# Fitting a nanobody to the helix and strand of a FeoA-like domain

The chemical problem here is a mixed surface. On this bacterial FeoA-like domain, associated with ferrous iron transport, greasy side chains from a helix and a neighbouring strand lie among arginines and small polar groups. A binder has to cover the former without burying the latter unpartnered.

Target sequence: MKTLKDCQKSQKVRVVKLHAPKELKQRLISFGIMKDTILQVMEYAPAKSTIKIKIGKMSLALRAKEAEFIEVELI

Starting nanobody: QVQLVESGGGLVQTGGSLRLSCAASGRTFSIYNMGWFRQAPGKEREFVSSIFVSNGDTFYANSVKGRFTISRDNAKNTVYLQMNSLKAEDTAVYYCAAIEARRIGGYPELSPIYWGQGTQVTVSS

Computed backbone of the complex, before any changes:
């Protein structure tokens, strides 16, 4: 299973499934992260503790432990 | 913390329209991304729509795209959900949600959701 945490800078991915607990899943969805959403990895903080992504025109910072729940496929 | 009060729910015929309102108080409205969720009997609460504080970007569940419109009025500390072409499947308790627009490294980050009490929407044929 490939997660958003496993992606490299500049990669574009499609969300396949959210494996997050209910509360975290709702927060992700409220930011537009759901099945078939296209994300682009913009950069990583040191030690990949934080992943900055782009969703359409919006940018969002995710903690690595949040990103590991987001199953993706490269596009 | 933020207090959210929904209004505008009620009974409406299939094909009809309703406008929901959510008034926010207690904290500055401008620090919250806002959204709507709904919960039908026997189902989990599901995402409907959201609108972002920083740029006004909006998101919609596929089941409501083209029929529902979210908007916000910062002067009135209020978010709205205009619901058109209503279907029986839209029957649910609708909850307003507030998500603090926290930042990490100059970017928005996920934050806990604060919920309103909910307002009932019933769509009958």
């Amino acid at each position: 299973m490939k997660t958003l945490k496993d992606c490299q800078k500049s990669q574009k991915v499609r969300v396949v499934k959210l494996h997050a607990p209910k509360e975290l899943k709702q927060r992700l969805i409220s930011f537009g992260i759901m099945k078939d959403t296209i994300l682009q990895v913009m950069e990583y903080a040191p030690a990949k503790s934080t992943i900055k992504i782009k969703i359409g025109k919006m940018s969002l910072a995710l903690r690595a432990k949040e990103a590991e729940f987001i199953e993706v496929e490269l596009i | 913390q933020v207090q959210l009060v929904e209004s505008g729910g009620g009974l409406v015929q299939t094909g009809g329209s309703l406008r929901l309102s959510c008034a926010a108080s207690g904290r500055t409205f401008s620090i919250y991304n806002m959204g709507w969720f709904r919960q039908a009997p026997g189902k989990e609460r599901e995402f409907v729509s959201s609108i972002f504080v920083s740029n006004g970007d909006t998101f919609y569940a596929n089941s409501v795209k083209g029929r529902f419109t979210i908007s916000r009025d910062n002067a009135k500390n209020t978010v709205y959900l205009q619901m058109n072409s209503l279907k029986a499947e839209d029957t649910a308790v609708y909850y307003c949600a507030a998500i603090e627009a926290r930042r990490i490294g100059g970017y928005p980050e996920l934050s806990p959701i604060y919920w309103g009490q909910g307002t009932q929407v019933t769509v009958s044929s």

Numbering runs sequentially along each chain, with no antibody scheme. Every structure, gain and loss described here is a computational estimate, not a measurement.

At the start, the nanobody's framework and CDR2 lie along the target helix around Gln26 to Phe31, while CDR3 reaches from that helix to the strand carrying Ser59 to Arg63. Each variant is compared with the parent, meaning the best design so far, and every swap is in the nanobody.

## CDR3 between helix and strand

In the E109I variant, predicted binding is stronger than in the parent. Glu109 in CDR3 forms a salt bridge with target Arg63, whereas isoleucine only grazes Phe31, Leu60 and Ala61. The binder's Pro108 gains packing on Ser59, and its Leu110 on Leu60, so closer nonpolar contact may outweigh the ion pair. E109I is carried forward.

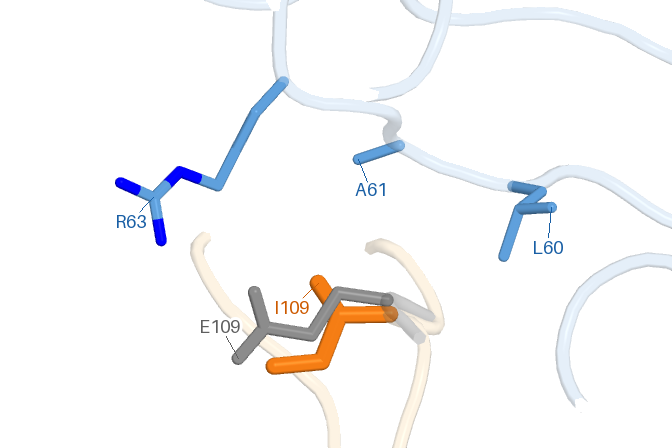
E109I beside target Leu60, Ala61 and Arg63, with the old side chain gray, the new one orange and target residues blue. The close-ups each come from a single predicted structure, whose polar contacts are dashed; the text counts only contacts that most of the models share.

What L110M does to predicted binding is weaken it sharply. Leu110 nestles among target Arg27, Leu28, Phe31, Leu60, Leu62 and Glu66. Methionine is also hydrophobic but more flexible, and in this parent it yields no reliable model of the complex.

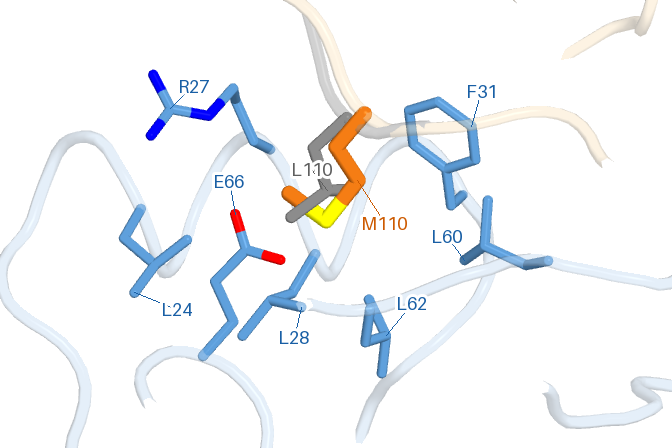
L110M among target Arg27, Leu28, Phe31, Leu60 and Leu62.

For the P108I variant, computed affinity declines steeply. Pro108 rests on target Ser59 and shares a backbone hydrogen bond with Ala61. The isoleucine version cannot be placed with confidence, perhaps because proline's ring helps shape the loop against the strand.

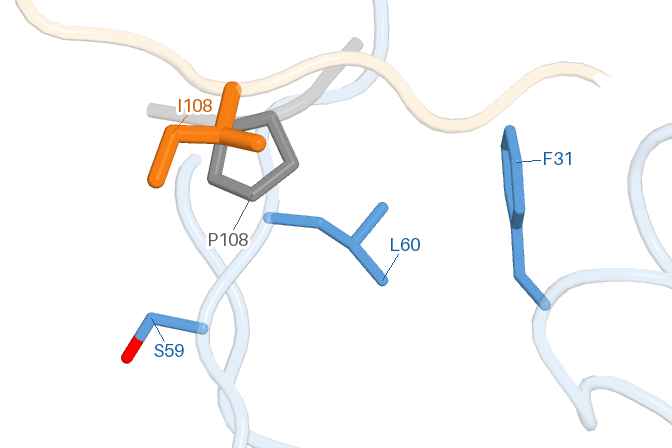
P108I near target Phe31, Ser59 and Leu60.

S111E is likely detrimental to binding, relative to the parent. Ser111 only brushes target Arg27. A glutamate could in principle pair with that arginine, but no dependable binding geometry emerges, and the contacts leave the loss unexplained.

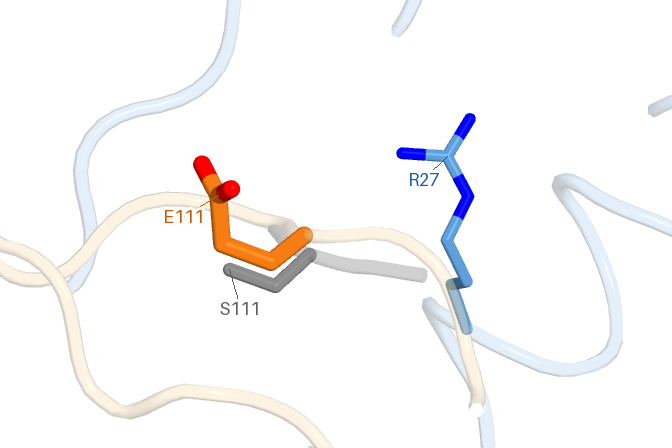
S111E next to target Arg27.

In the I113W variant, modelled binding is much weaker than in the parent. Ile113, at the end of CDR3, lies against target Gln26 and Arg27. With tryptophan the docking becomes uncertain, possibly because the indole is too bulky for this spot on the helix.

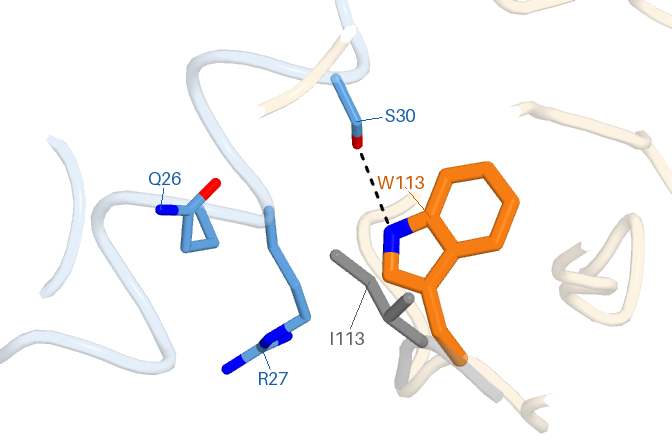
I113W beside target Gln26, Arg27 and Ser30.

The expected effect of P112I is to weaken binding greatly. Pro112 hardly meets target Arg27, yet replacing it leaves no trustworthy complex. Its job may be to hold the CDR3 backbone in shape.

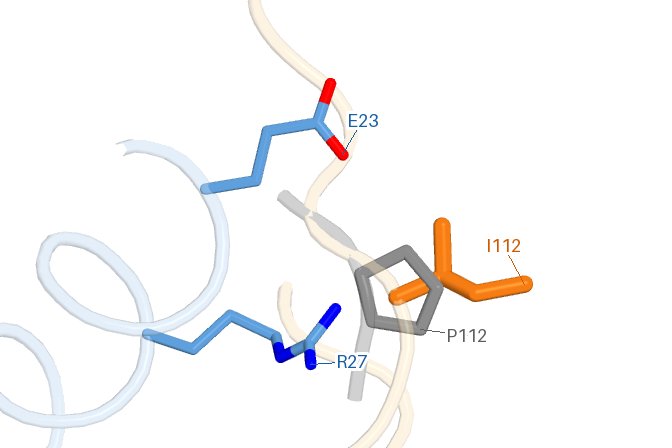
P112I near target Glu23 and Arg27.

## CDR2 and the strand side of CDR3

For the F52L variant, predicted affinity declines. Phe52 in CDR2 covers target Ser30, Phe31 and Met58, while leucine keeps only Met58. The binder's Phe59 also loses Met58, though its Ser50 gains packing on Ser30. The broad aromatic ring seems to span this patch better.

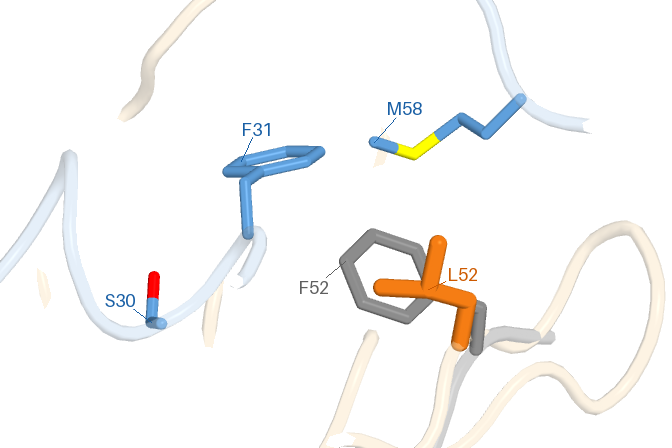
F52L with target Ser30, Phe31 and Met58.

Y107R is likely very detrimental to binding. Tyr107 in CDR3 lies across target Lys52, Ser59, Leu60 and Ala61, and the arginine version finds no convincing placement. It gives up a flat ring and may bring positive charge too near Lys52.

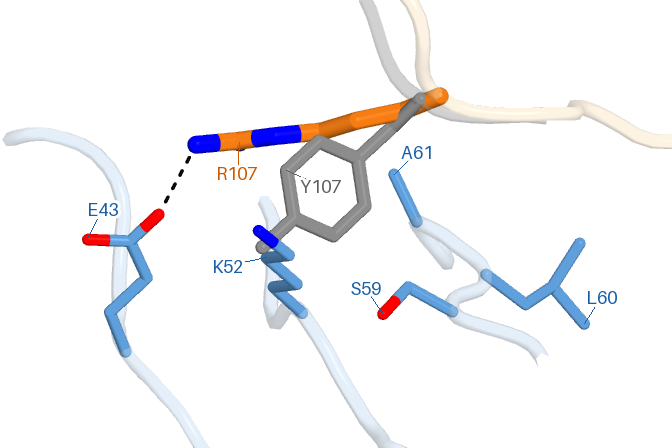
Y107R near target Glu43, Lys52, Ser59, Leu60 and Ala61.

In the I109Q variant, computed binding is weaker than in the parent. Ile109 makes only glancing contact with target Phe31, Leu60 and Ala61, but glutamine leaves the arrangement in doubt. Together with the glutamate comparison, this suggests the position prefers a nonpolar side chain.

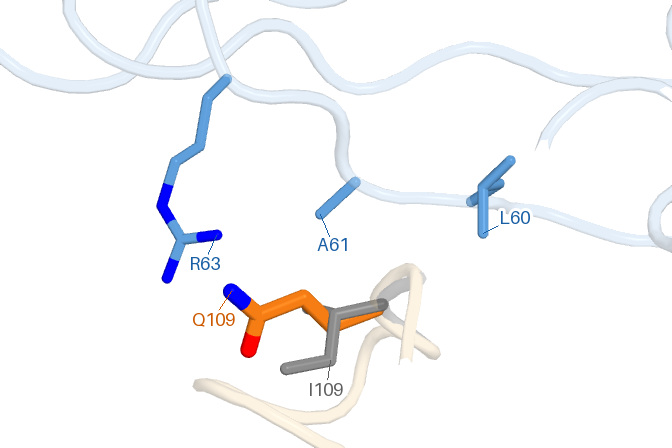
I109Q beside target Leu60, Ala61 and Arg63.

What Y107R plus P112F does to predicted binding is weaken it severely. The pair removes both the tyrosine on the target strand and the proline near Arg27, and no credible complex results. Y107R is already costly alone, so the effect of Phe112 cannot be separated out.

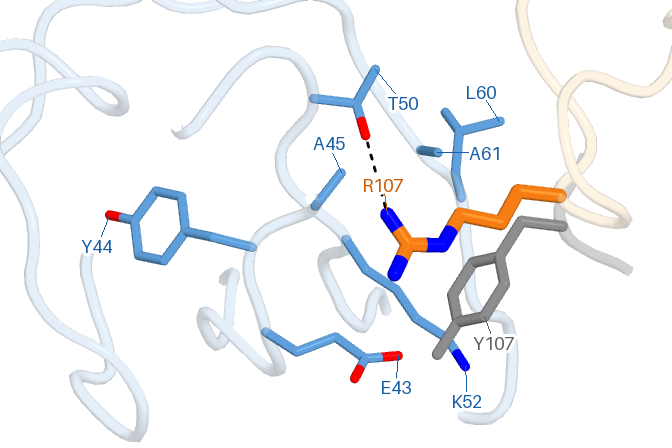
Y107R, from the double swap, near target Glu43, Thr50, Lys52 and Ala61.

For the variant combining P108I and S111E, modelled affinity declines steeply. Pro108's hold on target Ser59 and Ala61 and Ser111's light touch on Arg27 give way to an unresolved binding mode. Each swap hurts alone, and neither compensates for the other. The parent still carries only E109I.

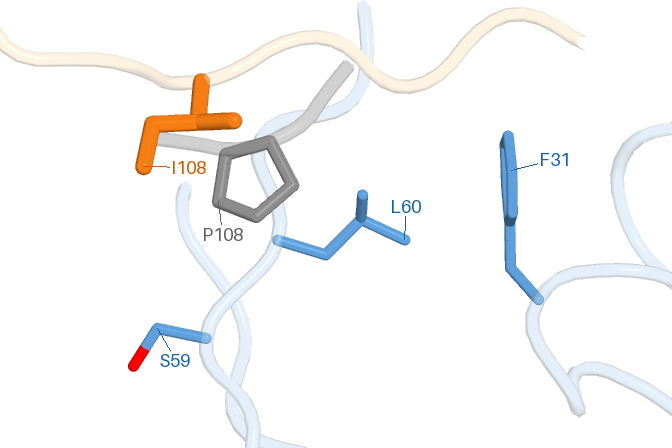
P108I, from the double swap, near target Phe31, Ser59 and Leu60.

## Around target Ser30 and Phe31

I99N is likely beneficial for binding, relative to the parent. Ile99, at the base of CDR3, just skims target Ser30, while asparagine hydrogen-bonds to it and packs on Phe31. In CDR1, Tyr32 reaches Phe31 and Asn33 bonds to the Ser30 backbone, replacing the bond from the binder's Ser50.

The binder's Phe59 also picks up target Met34, while its Phe47 loses Ser30 and its Leu110 loses Leu60. Giving the serine a polar partner plausibly drives the net gain. I99N joins the parent.

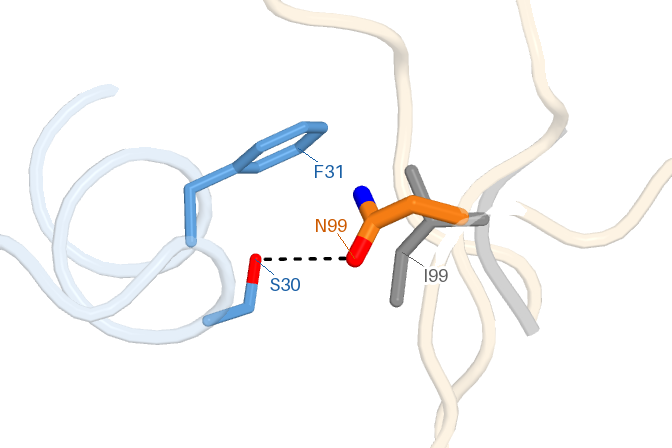
I99N against target Ser30 and Phe31.

In the variant with N99I and I113L, predicted binding is far weaker than in the parent. Restoring Ile99 removes the hydrogen bond to target Ser30 and undoes the accompanying CDR1 contacts. Leu113 keeps Arg27 but loses Gln26. The reversal probably accounts for part of the drop, but leucine's share is unknown.

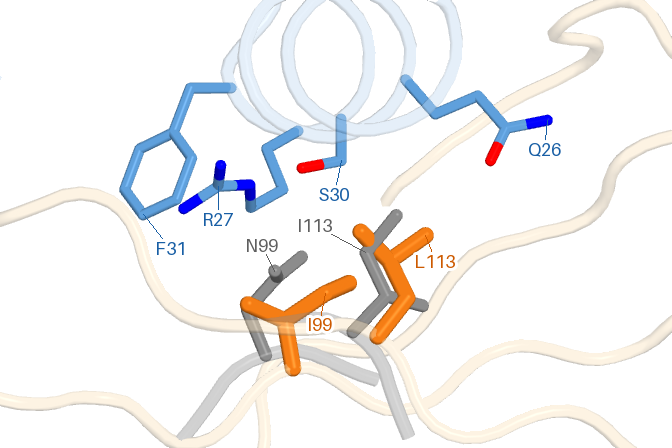
N99I and I113L with target Gln26, Arg27, Ser30 and Phe31.

The computed effect of N33T with N99V is to weaken binding greatly. Both asparagines lose their hydrogen bonds to target Ser30. Thr33 only grazes Ser30 and Phe31, and Val99 just packs on Phe31. New contacts from the binder's Tyr107 to Lys52 and Ile109 to Ala61 do not compensate. The lost polar pairing is a reasonable explanation, though neither swap is isolated.

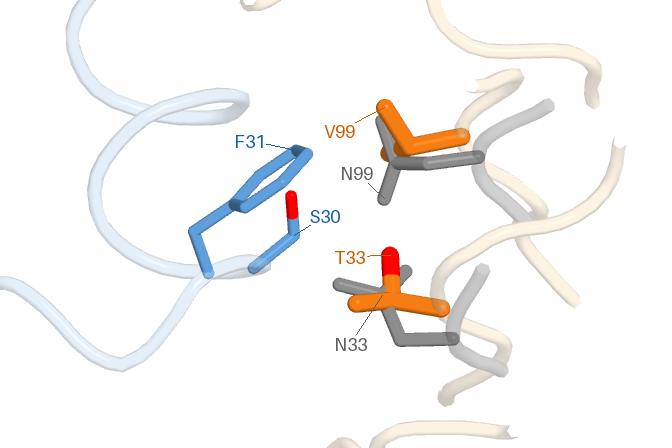
N33T and N99V beside target Ser30 and Phe31.

## CDR3 and CDR1 across the hydrophobic patch

For the variant with I109F and L110M, predicted affinity improves. Where Ile109 makes only light contact, Phe109 packs on target Thr50, Ala61 and Arg63. Met110 keeps Arg27, Leu28, Phe31 and Leu62, and trades Glu66 for Leu60. The binder's Tyr107 gains Ala45 and Thr50, and its Ala101 takes over from Tyr32 on Phe31.

The ring probably fills out the strand side of the interface. Still, Phe109 is never tested alone, and Asn99 has also arrived since L110M fared so poorly, so the gain belongs to the pair in this background. Both swaps are carried forward.

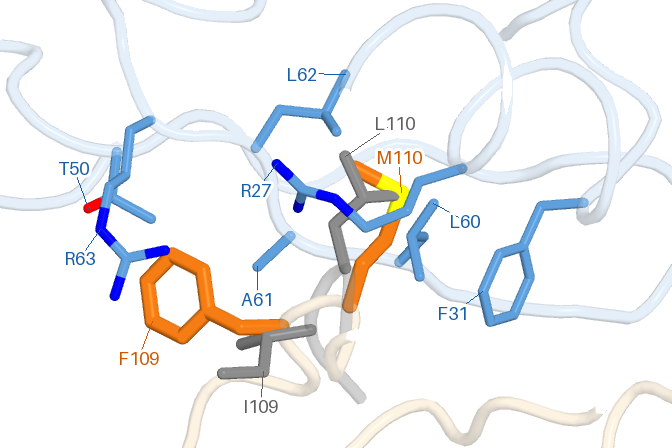
I109F and L110M among target Arg27, Phe31, Thr50, Leu60, Ala61, Leu62 and Arg63.

P108I is likely detrimental to binding, relative to this new parent. Isoleucine keeps the backbone hydrogen bond to target Ala61 but loses proline's packing on Ser59 and Leu60. The binder's Ala101 leaves Phe31, while its Tyr32 gains Phe31 and Met58 and its Tyr107 bonds to Glu43. Proline's compact ring seems to matter beyond the backbone bond.

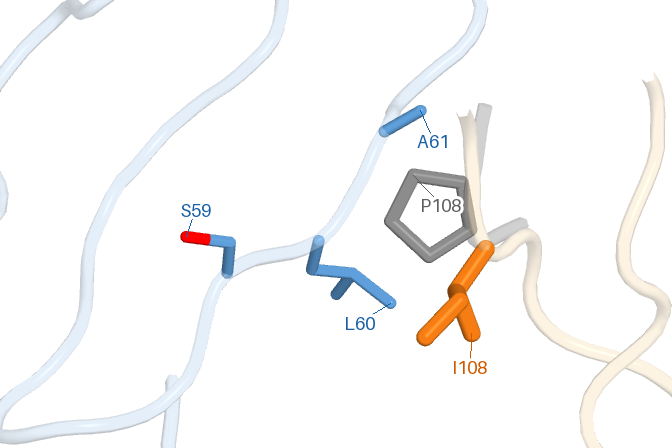
P108I along target Ser59, Leu60 and Ala61.

In the N33R variant, modelled binding is much weaker than in the parent. Asn33 in CDR1 now packs on target Phe31, whereas arginine lies on Ser30 and hydrogen-bonds to its backbone. The binder's Ala101 loses Phe31 and its Tyr107 loses Ala45 and Thr50, although Tyr32 gains Phe31 and Tyr107 bonds to Glu43. The long side chain may unsettle CDR3's packing.

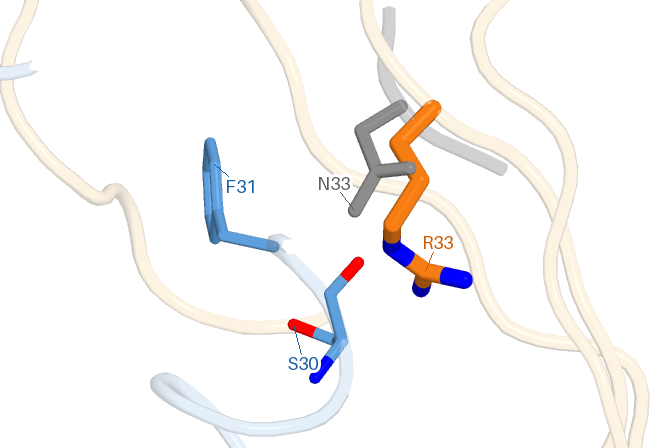
N33R next to target Ser30 and Phe31.

What I113T does to predicted binding is weaken it sharply. Threonine keeps isoleucine's branching but is smaller and polar, and the complex can no longer be modelled reliably. It may offer too little nonpolar surface to target Gln26 and Arg27.

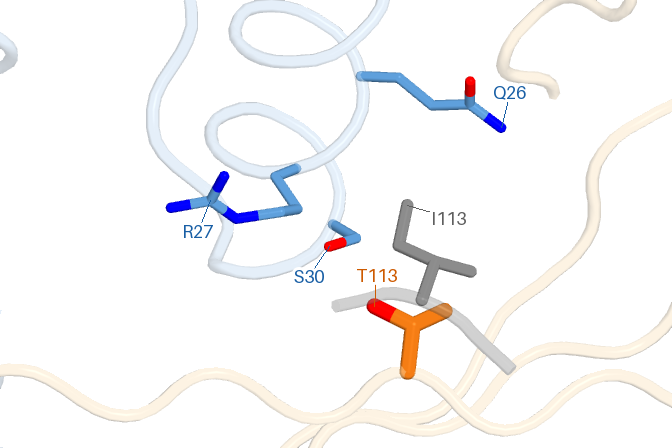
I113T beside target Gln26, Arg27 and Ser30.

## What this target wants

The best design carries I99N, E109F and L110M. It is predicted to bind far better than the start, with moderate confidence in the modelled interface.

Final nanobody: QVQLVESGGGLVQTGGSLRLSCAASGRTFSIYNMGWFRQAPGKEREFVSSIFVSNGDTFYANSVKGRFTISRDNAKNTVYLQMNSLKAEDTAVYYCAANEARRIGGYPFMSPIYWGQGTQVTVSS

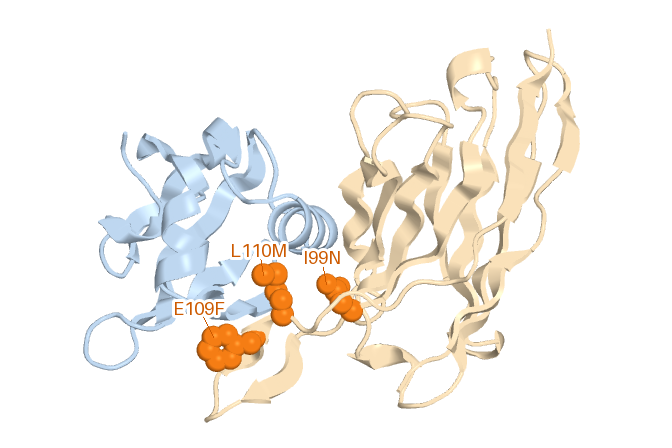
The whole final complex, with the target pale blue, the binder pale orange and side chains that differ from the start as orange spheres.

The predictions favor a largely nonpolar CDR3 bridging helix and strand. Tyr107 and Phe109 lay rings on the target around Thr50 and Ala61, and Pro108 combines packing with a backbone bond to Ala61. Position 110 fills the hydrophobic patch of Leu28, Phe31, Leu60 and Leu62, with methionine favored only in the design that also has Phe109 and Asn99.

Along the helix, the models favor a small polar partner for target Ser30, supplied by Asn99, with Asn33 nearby. They also favor aromatic Phe52 over target Phe31 and Met58, and a medium-sized hydrophobe, Ile113, on Gln26 and Arg27. The binder's Phe37, Phe47 and Phe59 add packing but are never varied.

The predictions argue against replacing the prolines at 108 and 112, putting arginine at 33 or 107, or using tryptophan or threonine at 113. Glutamate at 109 or 111 is also disfavored despite the nearby target arginines, so on this surface a close fit appears to count for more than charge pairing.